The surface covered by this antibody Fv consisted mainly of short helices and adjoining loops near the N-terminus of its target, an HTH CENPB-type domain-containing protein. It was rich in lysine and arginine, with glutamates and hydrophobic side chains among them. All structures and binding outcomes here were computed, and none came from an assay.

Target sequence: MNSNNQEARILLAIEAIHKDKKLSIRKAAMLYNIPRTTLRHRMEGLPLRTETRANRHNITELEEEVIVQYILDMDLRGFPPKLKNVEDMANDILESRGAKRVGKLWAHRFVKRRIELKTRFSRSGFD

Starting binder: VH: QVQLQESGPGLVKPSQTLSLTCSFSGFSASDFDTDIGWIRQPSGKGLEWLAYIYDDDDAYYNPSLKSRLTISKDTSKNQVSLKITSVTAADTAVYFCARAHAFTYDYWGQGTLVTVSS VL: DIQMTQSTSSLSASVGDRVTITCRASQRINGFLAWYQQKPGKAVKLLIYYASRLDSGVPSRFSGSGSGTDYTLTISSLQQEDFATYFCQQPYAPRATFGQGTKLEIK

This is the structural model for those sequences.
Amino acid sequence: MNSNNQEARILLAIEAIHKDKKLSIRKAAMLYNIPRTTLRHRMEGLPLRTETRANRHNITELEEEVIVQYILDMDLRGFPPKLKNVEDMANDILESRGAKRVGKLWAHRFVKRRIELKTRFSRSGFD
Amino acid sequence: QVQLQESGPGLVKPSQTLSLTCSFSGFSASDFDTDIGWIRQPSGKGLEWLAYIYDDDDAYYNPSLKSRLTISKDTSKNQVSLKITSVTAADTAVYFCARAHAFTYDYWGQGTLVTVSS
Amino acid sequence: DIQMTQSTSSLSASVGDRVTITCRASQRINGFLAWYQQKPGKAVKLLIYYASRLDSGVPSRFSGSGSGTDYTLTISSLQQEDFATYFCQQPYAPRATFGQGTKLEIK
């Protein structure tokens, strides 16, 4: 996997570690294919919102990969997300760096254009 | 059963170095996933995180205190130590050690009071 | 740093009451929040992690909720042994920070 996917894997690993007390940093690093020291340093130094520029609400390609991997992981665990959850996650990311929220249709368009997500959101009743 | 116990000097004079020891049982200092943190609480006040040592002995310190803190682990004794240099009255507190996962502390010692008094 | 604020420093209630303790973060913490119970002379106890997950052995009368910056701990039917001080904590980043605490007193 390339370096863009590494950032997505890091963010997903961090959330997984905090959600599951039995998932150590060492095990998460192995599962998400991330160097252990990289994951540790990112957990120690996640950016604060006050240093983020708030010019636009464009979700980056890396941030989109984070959302995709989260959705796939949650579905694998038996918790298929809804469009509202996708929208909330995108807006949480934007707010963490001080950016404006996505528009109301963003989540709908996102799941339609990501091939990884189309069949999953058809099953969860998204139109 | 997981247990942690702090030990310390009780009374320390200003400008001296405070040395604390955390002894634990029910898990090993050499075991994977055995992070330990130190937290303190001044009388009637909130909790303040001081230092964190990972299972591989890498250390992480509260930046506001970093120059005064040293955390270390003695795996053979199942102990973690904390030193705080150049103490003042502001360092008077109950000191806790605790086992950690992702900076969340699931088992704590009962705490040891340290008073800094001239 | 992320500041954690518990606006209520003490709260009085009777056995059997429903009690809610609040915690606010100075910025969004995305559910990375823990609740602790501290009783005099006793080791601090983890109650809740990841905002809403009960730690092992914690009575089901305890629950946590919230998102973004606003979080709550609820005790559905207060028991005598619940007299304690309750702290929230964010383990998110750059470092763990704790709220000032809320002392729960029995009327």

Numbering runs sequentially along each chain, not by an antibody scheme. At the start, heavy-chain CDR-H3 and the light chain surrounded target H18 to K21, while heavy-chain CDR-H2 faced target R36, R40 and E44. Each step edited the best design so far, called the parent.

## Step 1

Heavy-chain Y54E and D106G with light-chain F32M appeared to impair predicted binding severely. In the parent, heavy-chain Y54 lay against target R40 and hydrogen-bonded to target E44, heavy-chain D106 formed a salt bridge with target K21, and light-chain F32 covered target E15 and H18. The variant could not be placed reliably. A glutamate near target E44 may have been repelled, but no edit could be blamed individually.

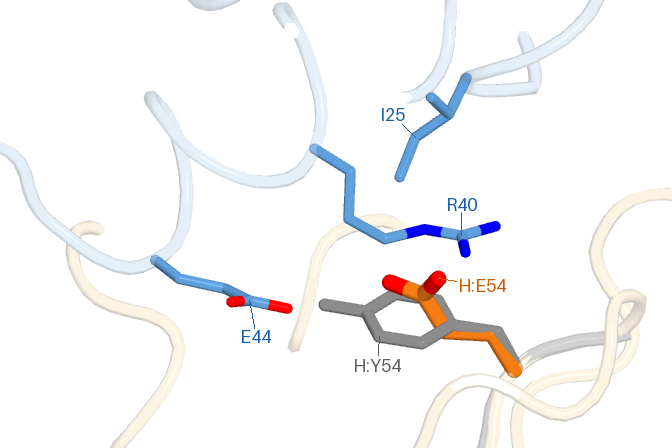
Heavy-chain Y54E laid onto the parent's pose near target R40 and E44, with the old side chain gray, the new one orange and target residues blue. Each close-up shows one of several predicted models, with close polar atoms joined by dashes; the text goes by what most predictions agree on, which may be fewer bonds.

## Step 2

The predicted binding verdict on heavy-chain H101Y was that it worsened. The histidine had hydrogen-bonded to the backbone of target I17, D20, K21 and L23, where a helix gave way to a loop. No dependable pose emerged with tyrosine, whose longer ring probably could not reproduce that close polar fit.

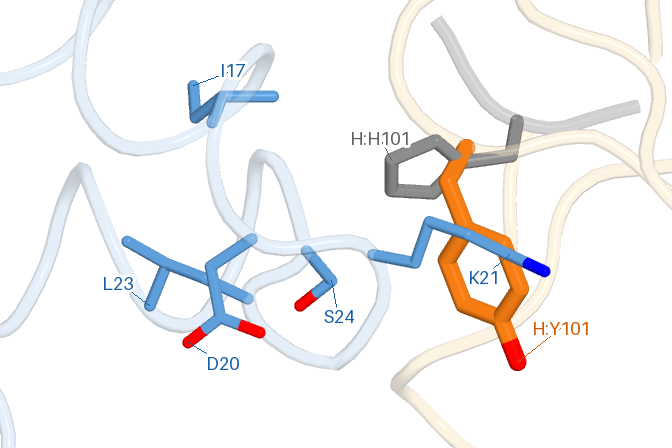
Heavy-chain H101Y beside target I17, D20, K21 and L23.

## Step 3

With heavy-chain F32D and light-chain Y50F, computed affinity increased relative to the parent. Heavy-chain F32 had rested on target R26, whereas the aspartate made no lasting contact. Light-chain F50 gave up the hydrogen bond to target E15 but lay against E15, H18 and K19. Heavy-chain H101 also lost its bond to the target L23 backbone.

These contacts did not explain the gain, although an added negative charge may have suited the basic surface. Both edits were carried forward.

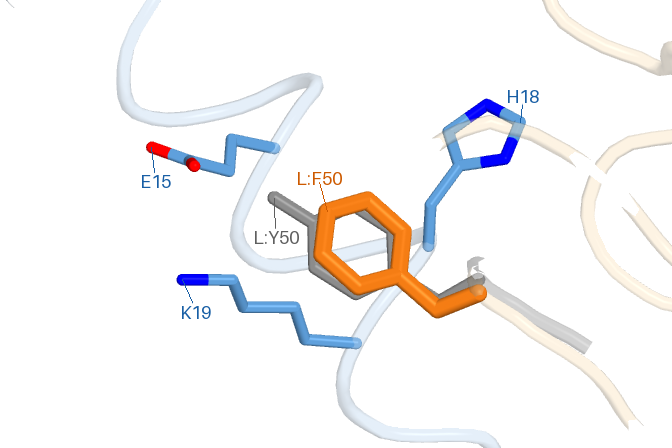
Light-chain Y50F beside target E15, H18 and K19.

## Step 4

Following heavy-chain A102H, the binder was predicted to bind far more weakly. Alanine had sat against target H18, and the histidine variant had no trustworthy placement. A methyl group fits where a ring cannot, so crowding was a likely cause.

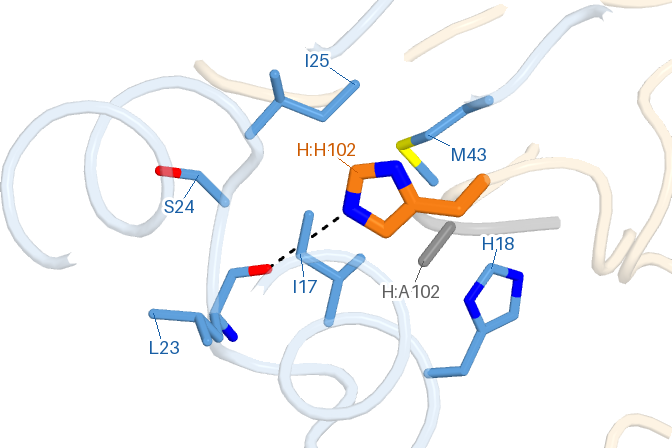
Heavy-chain A102H among target I17, H18, I25 and M43.

## Step 5

Light-chain Y49A appeared to impair modelled binding greatly. This framework tyrosine had packed against target K21, and without it the pose was uncertain. An aromatic ring offers a broad face to the hydrocarbon stem of lysine, support that alanine was presumably too short to give.

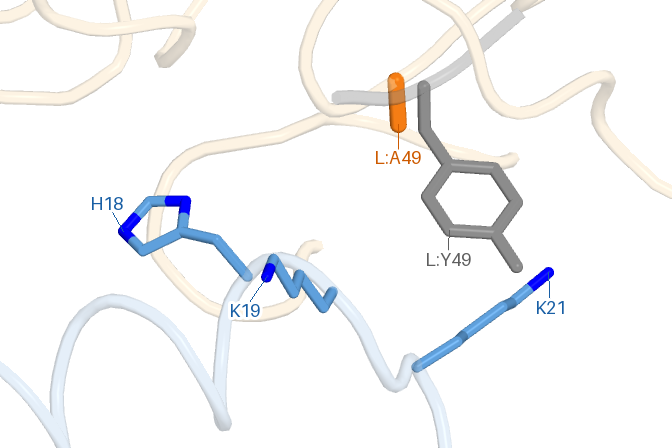
Light-chain Y49A near target H18, K19 and K21.

## Step 6

For heavy-chain H101W, the computed verdict was much worse binding. Tryptophan still touched target K21 and hydrogen-bonded to the I17 backbone, but the backbone bonds to target D20 and K21 disappeared. The binder shifted, and a new salt bridge from heavy-chain D33 to target K27 did not compensate. As with tyrosine, a larger ring seemed a poor match for this turn of backbone.

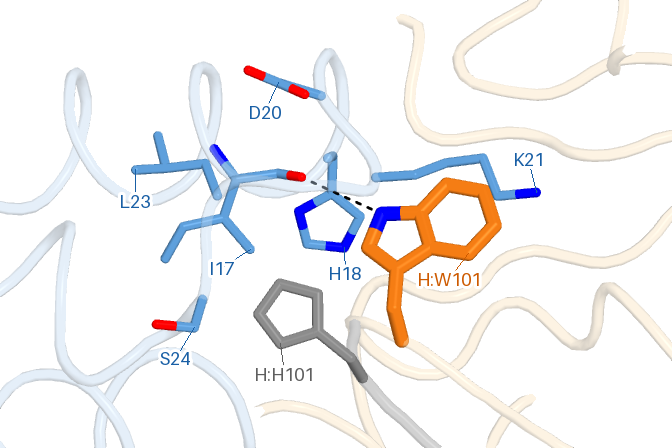
Heavy-chain H101W beside target I17, D20 and K21.

## Step 7

In the variant with heavy-chain D33K and D106N and light-chain R53K, predicted affinity decreased. Heavy-chain residue 33 left target S24 and only grazed K22, while heavy-chain N106 lacked the salt bridge to target K21. Light-chain K53 stayed against target K19 without arginine's hydrogen bond to its backbone.

The pose moved, adding light-chain packing on target E44 and L46 but breaking the bond from heavy-chain Y60 to the target E44 backbone. Making the binder more positive opposite a basic surface may have contributed.

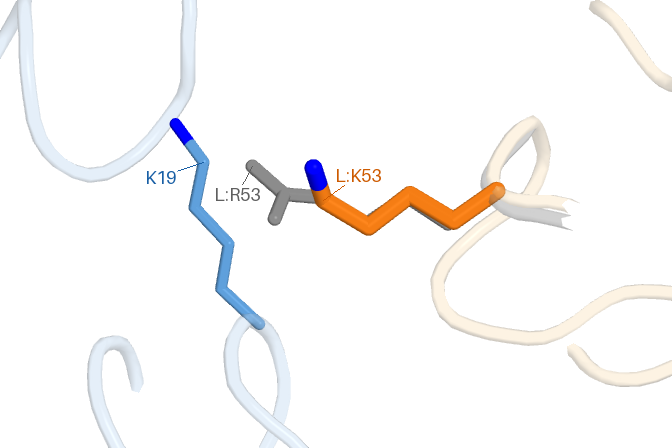
Light-chain R53K at target K19, with the parent laid onto the new pose.

## Step 8

Following light-chain N30H, F32L and D55E, the binder was expected to bind much more weakly. In the parent's light chain, N30 hydrogen-bonded to target D92, F32 spanned target I14, E15 and H18, and D55 paired with target K21. No reliable complex was obtained, leaving the cause unresolved. Leucine preserved hydrophobicity and glutamate preserved charge, but such conservative edits still alter shape and reach.

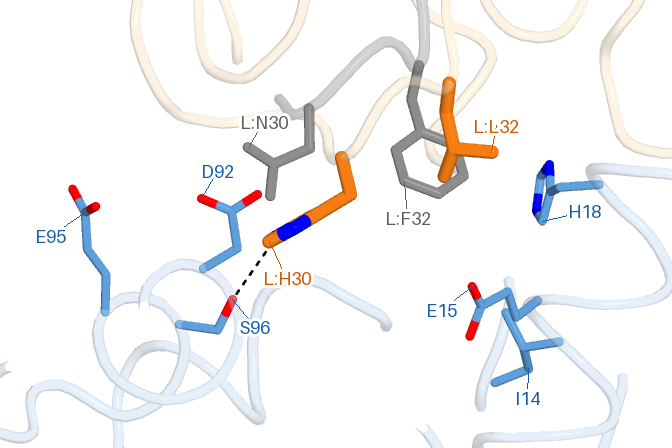
Light-chain F32L and N30H near target I14, E15, H18 and D92.

## Step 9

Heavy-chain H101Q with light-chain F32Y and R53D appeared to impair computed binding sharply. The original residues had, respectively, bonded to the target backbone at I17, D20 and K21, covered target I14, E15 and H18, and bonded to the target K19 backbone. Aspartate removed a positive charge close to target K19, which might seem helpful, yet the variant found no convincing pose. The separate effects remained unknown.

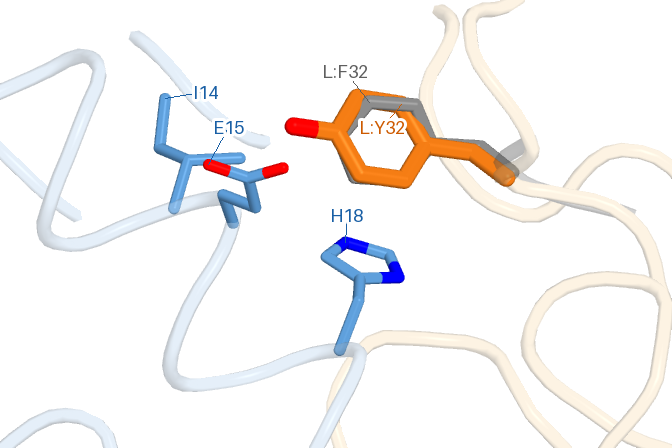
Light-chain F32Y laid onto the parent's pose beside target I14, E15 and H18.

## Step 10

The modelled verdict on heavy-chain A102V was greatly worsened binding. Alanine's contact with target H18 gave way to an uncertain placement. Valine is only modestly larger, but it branches close to the backbone. Together with the histidine result, this suggested room for little more than a methyl group.

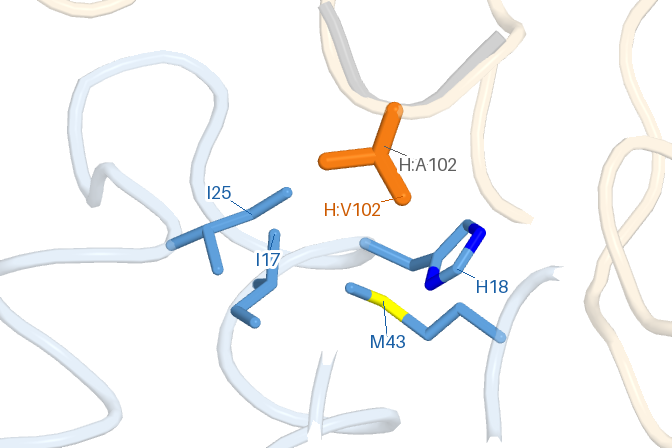
Heavy-chain A102V among target I17, H18, I25 and M43.

## Step 11

With heavy-chain Y54W and H101E, predicted affinity fell far below the parent's. The new contacts could not be established. Tryptophan lacked the hydroxyl of heavy-chain Y54, a residue that had hydrogen-bonded to target E44 and leaned on R40. Glutamate normally cannot donate side-chain hydrogen bonds, so it probably suited the target backbone at I17, D20 and K21 poorly. Either edit could have been responsible.

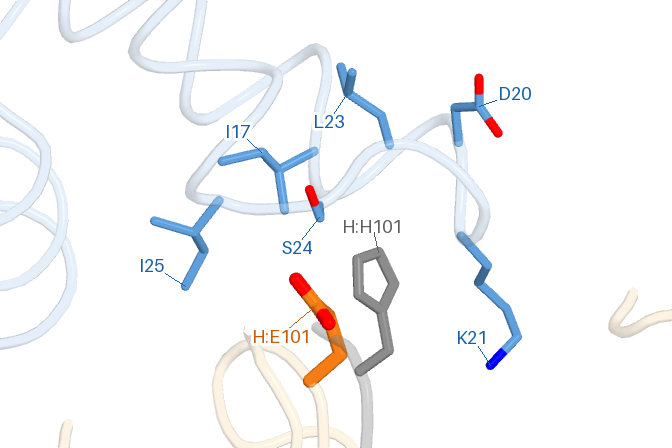
Heavy-chain H101E near target I17, D20, K21 and L23.

## Step 12

Following light-chain F50W and P91S, the binder bound more weakly in the prediction. It adopted a different pose, with light-chain W50 on target K21 and K22, whereas phenylalanine had covered E15, H18 and K19. Light-chain S91 did not retain proline's contact with target H18. Both positions thus let go of that histidine, a plausible source of the loss.

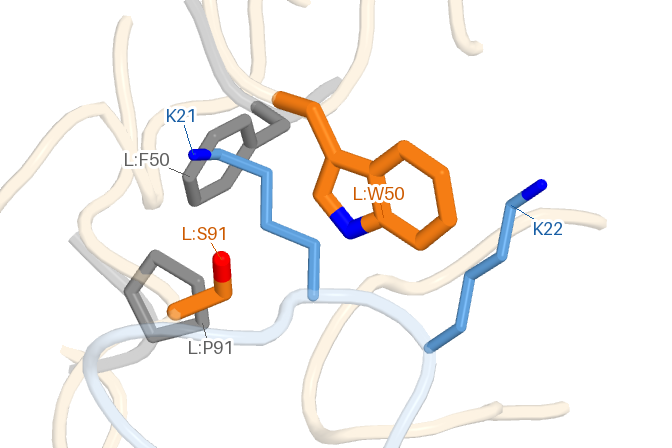
Light-chain F50W and P91S with target K21 and K22, the parent laid onto the new pose.

## Step 13

Light-chain F32Y, F50Y and P94I appeared to improve predicted binding. In the light chain, Y32 kept the packing on target I14, E15 and H18, the restored Y50 regained its hydrogen bond to target E15, and I94 settled against target E44, which proline had only brushed. Heavy-chain Y60 switched its hydrogen bond from the backbone of target E44 to the side chain, while heavy-chain D58 came near that like charge.

Added packing and hydrogen bonding may have helped, but no edit was isolated. Light-chain Y32, part of the loss in step 9, was evidently tolerated here. All three edits were carried forward.

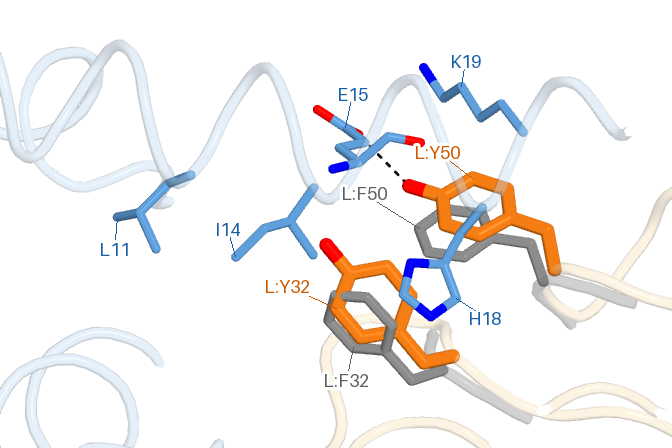
Light-chain F32Y and F50Y near target I14, E15, H18 and K19, with the parent laid onto the new pose.

## Step 14

The computed verdict on heavy-chain D106I was improved binding. Isoleucine kept the packing on target K21 while giving up the salt bridge. Since light-chain D55 also paired with that lysine, a hydrophobic neighbour for its stem may have been worth more than another acid. Losing the bridge was therefore unlikely by itself to explain steps 1 and 7.

Elsewhere, heavy-chain D32 came to rest on target R26, and heavy-chain D58 no longer sat close to target E44. The edit was carried forward.

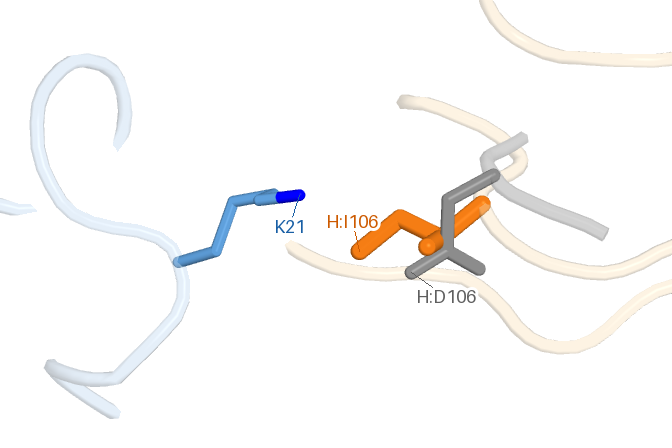
Heavy-chain D106I beside target K21.

## Step 15

In the light-chain I94D variant, modelled affinity decreased steeply. The backbone hydrogen bond with target E44 survived, but packing on target E44 and L46 vanished. Heavy-chain Y60 returned to bonding the target E44 backbone, and gains elsewhere, including a salt bridge from light-chain R28 to target E95, did not make up the difference. The likely cost was exchanging a hydrophobic contact for an acid beside another acid.

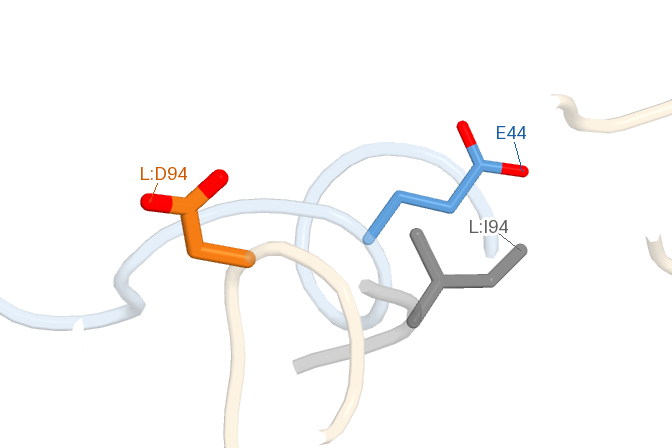
Light-chain I94D at target E44, with the parent laid onto the new pose.

## Step 16

Following heavy-chain A29L and H101K and light-chain R53N, the binder was predicted to bind far more weakly. Heavy-chain residue 29 had no persistent contact in either form. Heavy-chain K101 kept histidine's backbone bonds and added one to target L23. Light-chain N53 still bonded to the target K19 backbone but lost both the packing and the like-charge proximity, and heavy-chain D32 lost a hydrogen bond to target S24. These modest changes did not account for so large a drop.

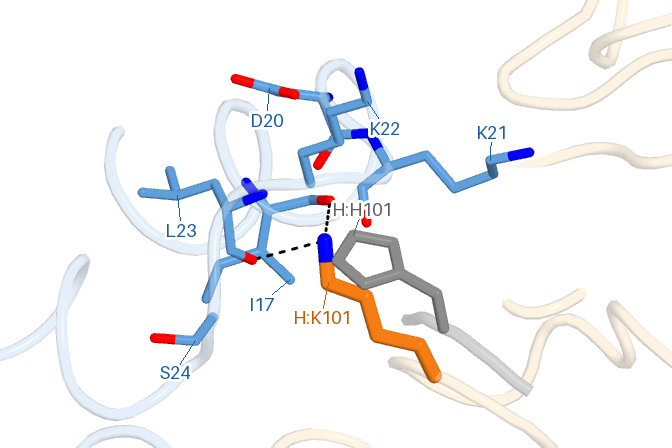
Heavy-chain H101K beside target I17, D20, K21 and L23.

## What the predictions favored

The design from step 14 ranked best, far above the start, with a confidently modelled interface. It carried heavy-chain F32D and D106I and light-chain F32Y and P94I.

Final binder: VH: QVQLQESGPGLVKPSQTLSLTCSFSGFSASDDDTDIGWIRQPSGKGLEWLAYIYDDDDAYYNPSLKSRLTISKDTSKNQVSLKITSVTAADTAVYFCARAHAFTYIYWGQGTLVTVSS VL: DIQMTQSTSSLSASVGDRVTITCRASQRINGYLAWYQQKPGKAVKLLIYYASRLDSGVPSRFSGSGSGTDYTLTISSLQQEDFATYFCQQPYAIRATFGQGTKLEIK

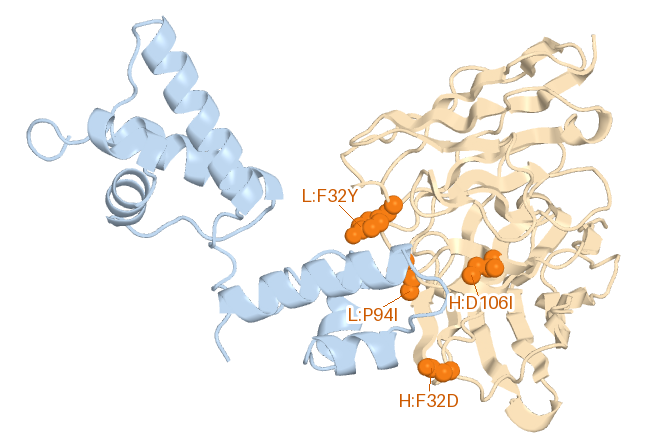
The final complex, with the target pale blue, the binder pale orange and side chains that differ from the start as orange spheres.

At the centre, the predictions favored histidine at heavy-chain 101 against the target backbone, and a small alanine at heavy-chain 102 against target H18. Around target K21 they favored an aromatic ring at light-chain 49 and hydrophobic isoleucine at heavy-chain 106, with light-chain D55 supplying the countercharge. Phenylalanine or tyrosine at light-chain 32 and 50 covered the target helix near E15 and H18.

Toward the edges, the best design placed isoleucine at light-chain 94 on target E44 and L46, with heavy-chain Y54 and Y60 hydrogen-bonding to that glutamate. Heavy-chain D32 met target S24 and R26. Heavy-chain D55, D56 and D58 paired with target R36 and R40, although those acids were never varied.

The predictions most clearly disfavored larger rings at heavy-chain 101, added bulk at heavy-chain 102, removal of the light-chain 49 ring and an acid at light-chain 94. Overall, they favored close shape matching around target H18 and K21, with acids facing the nearby arginines.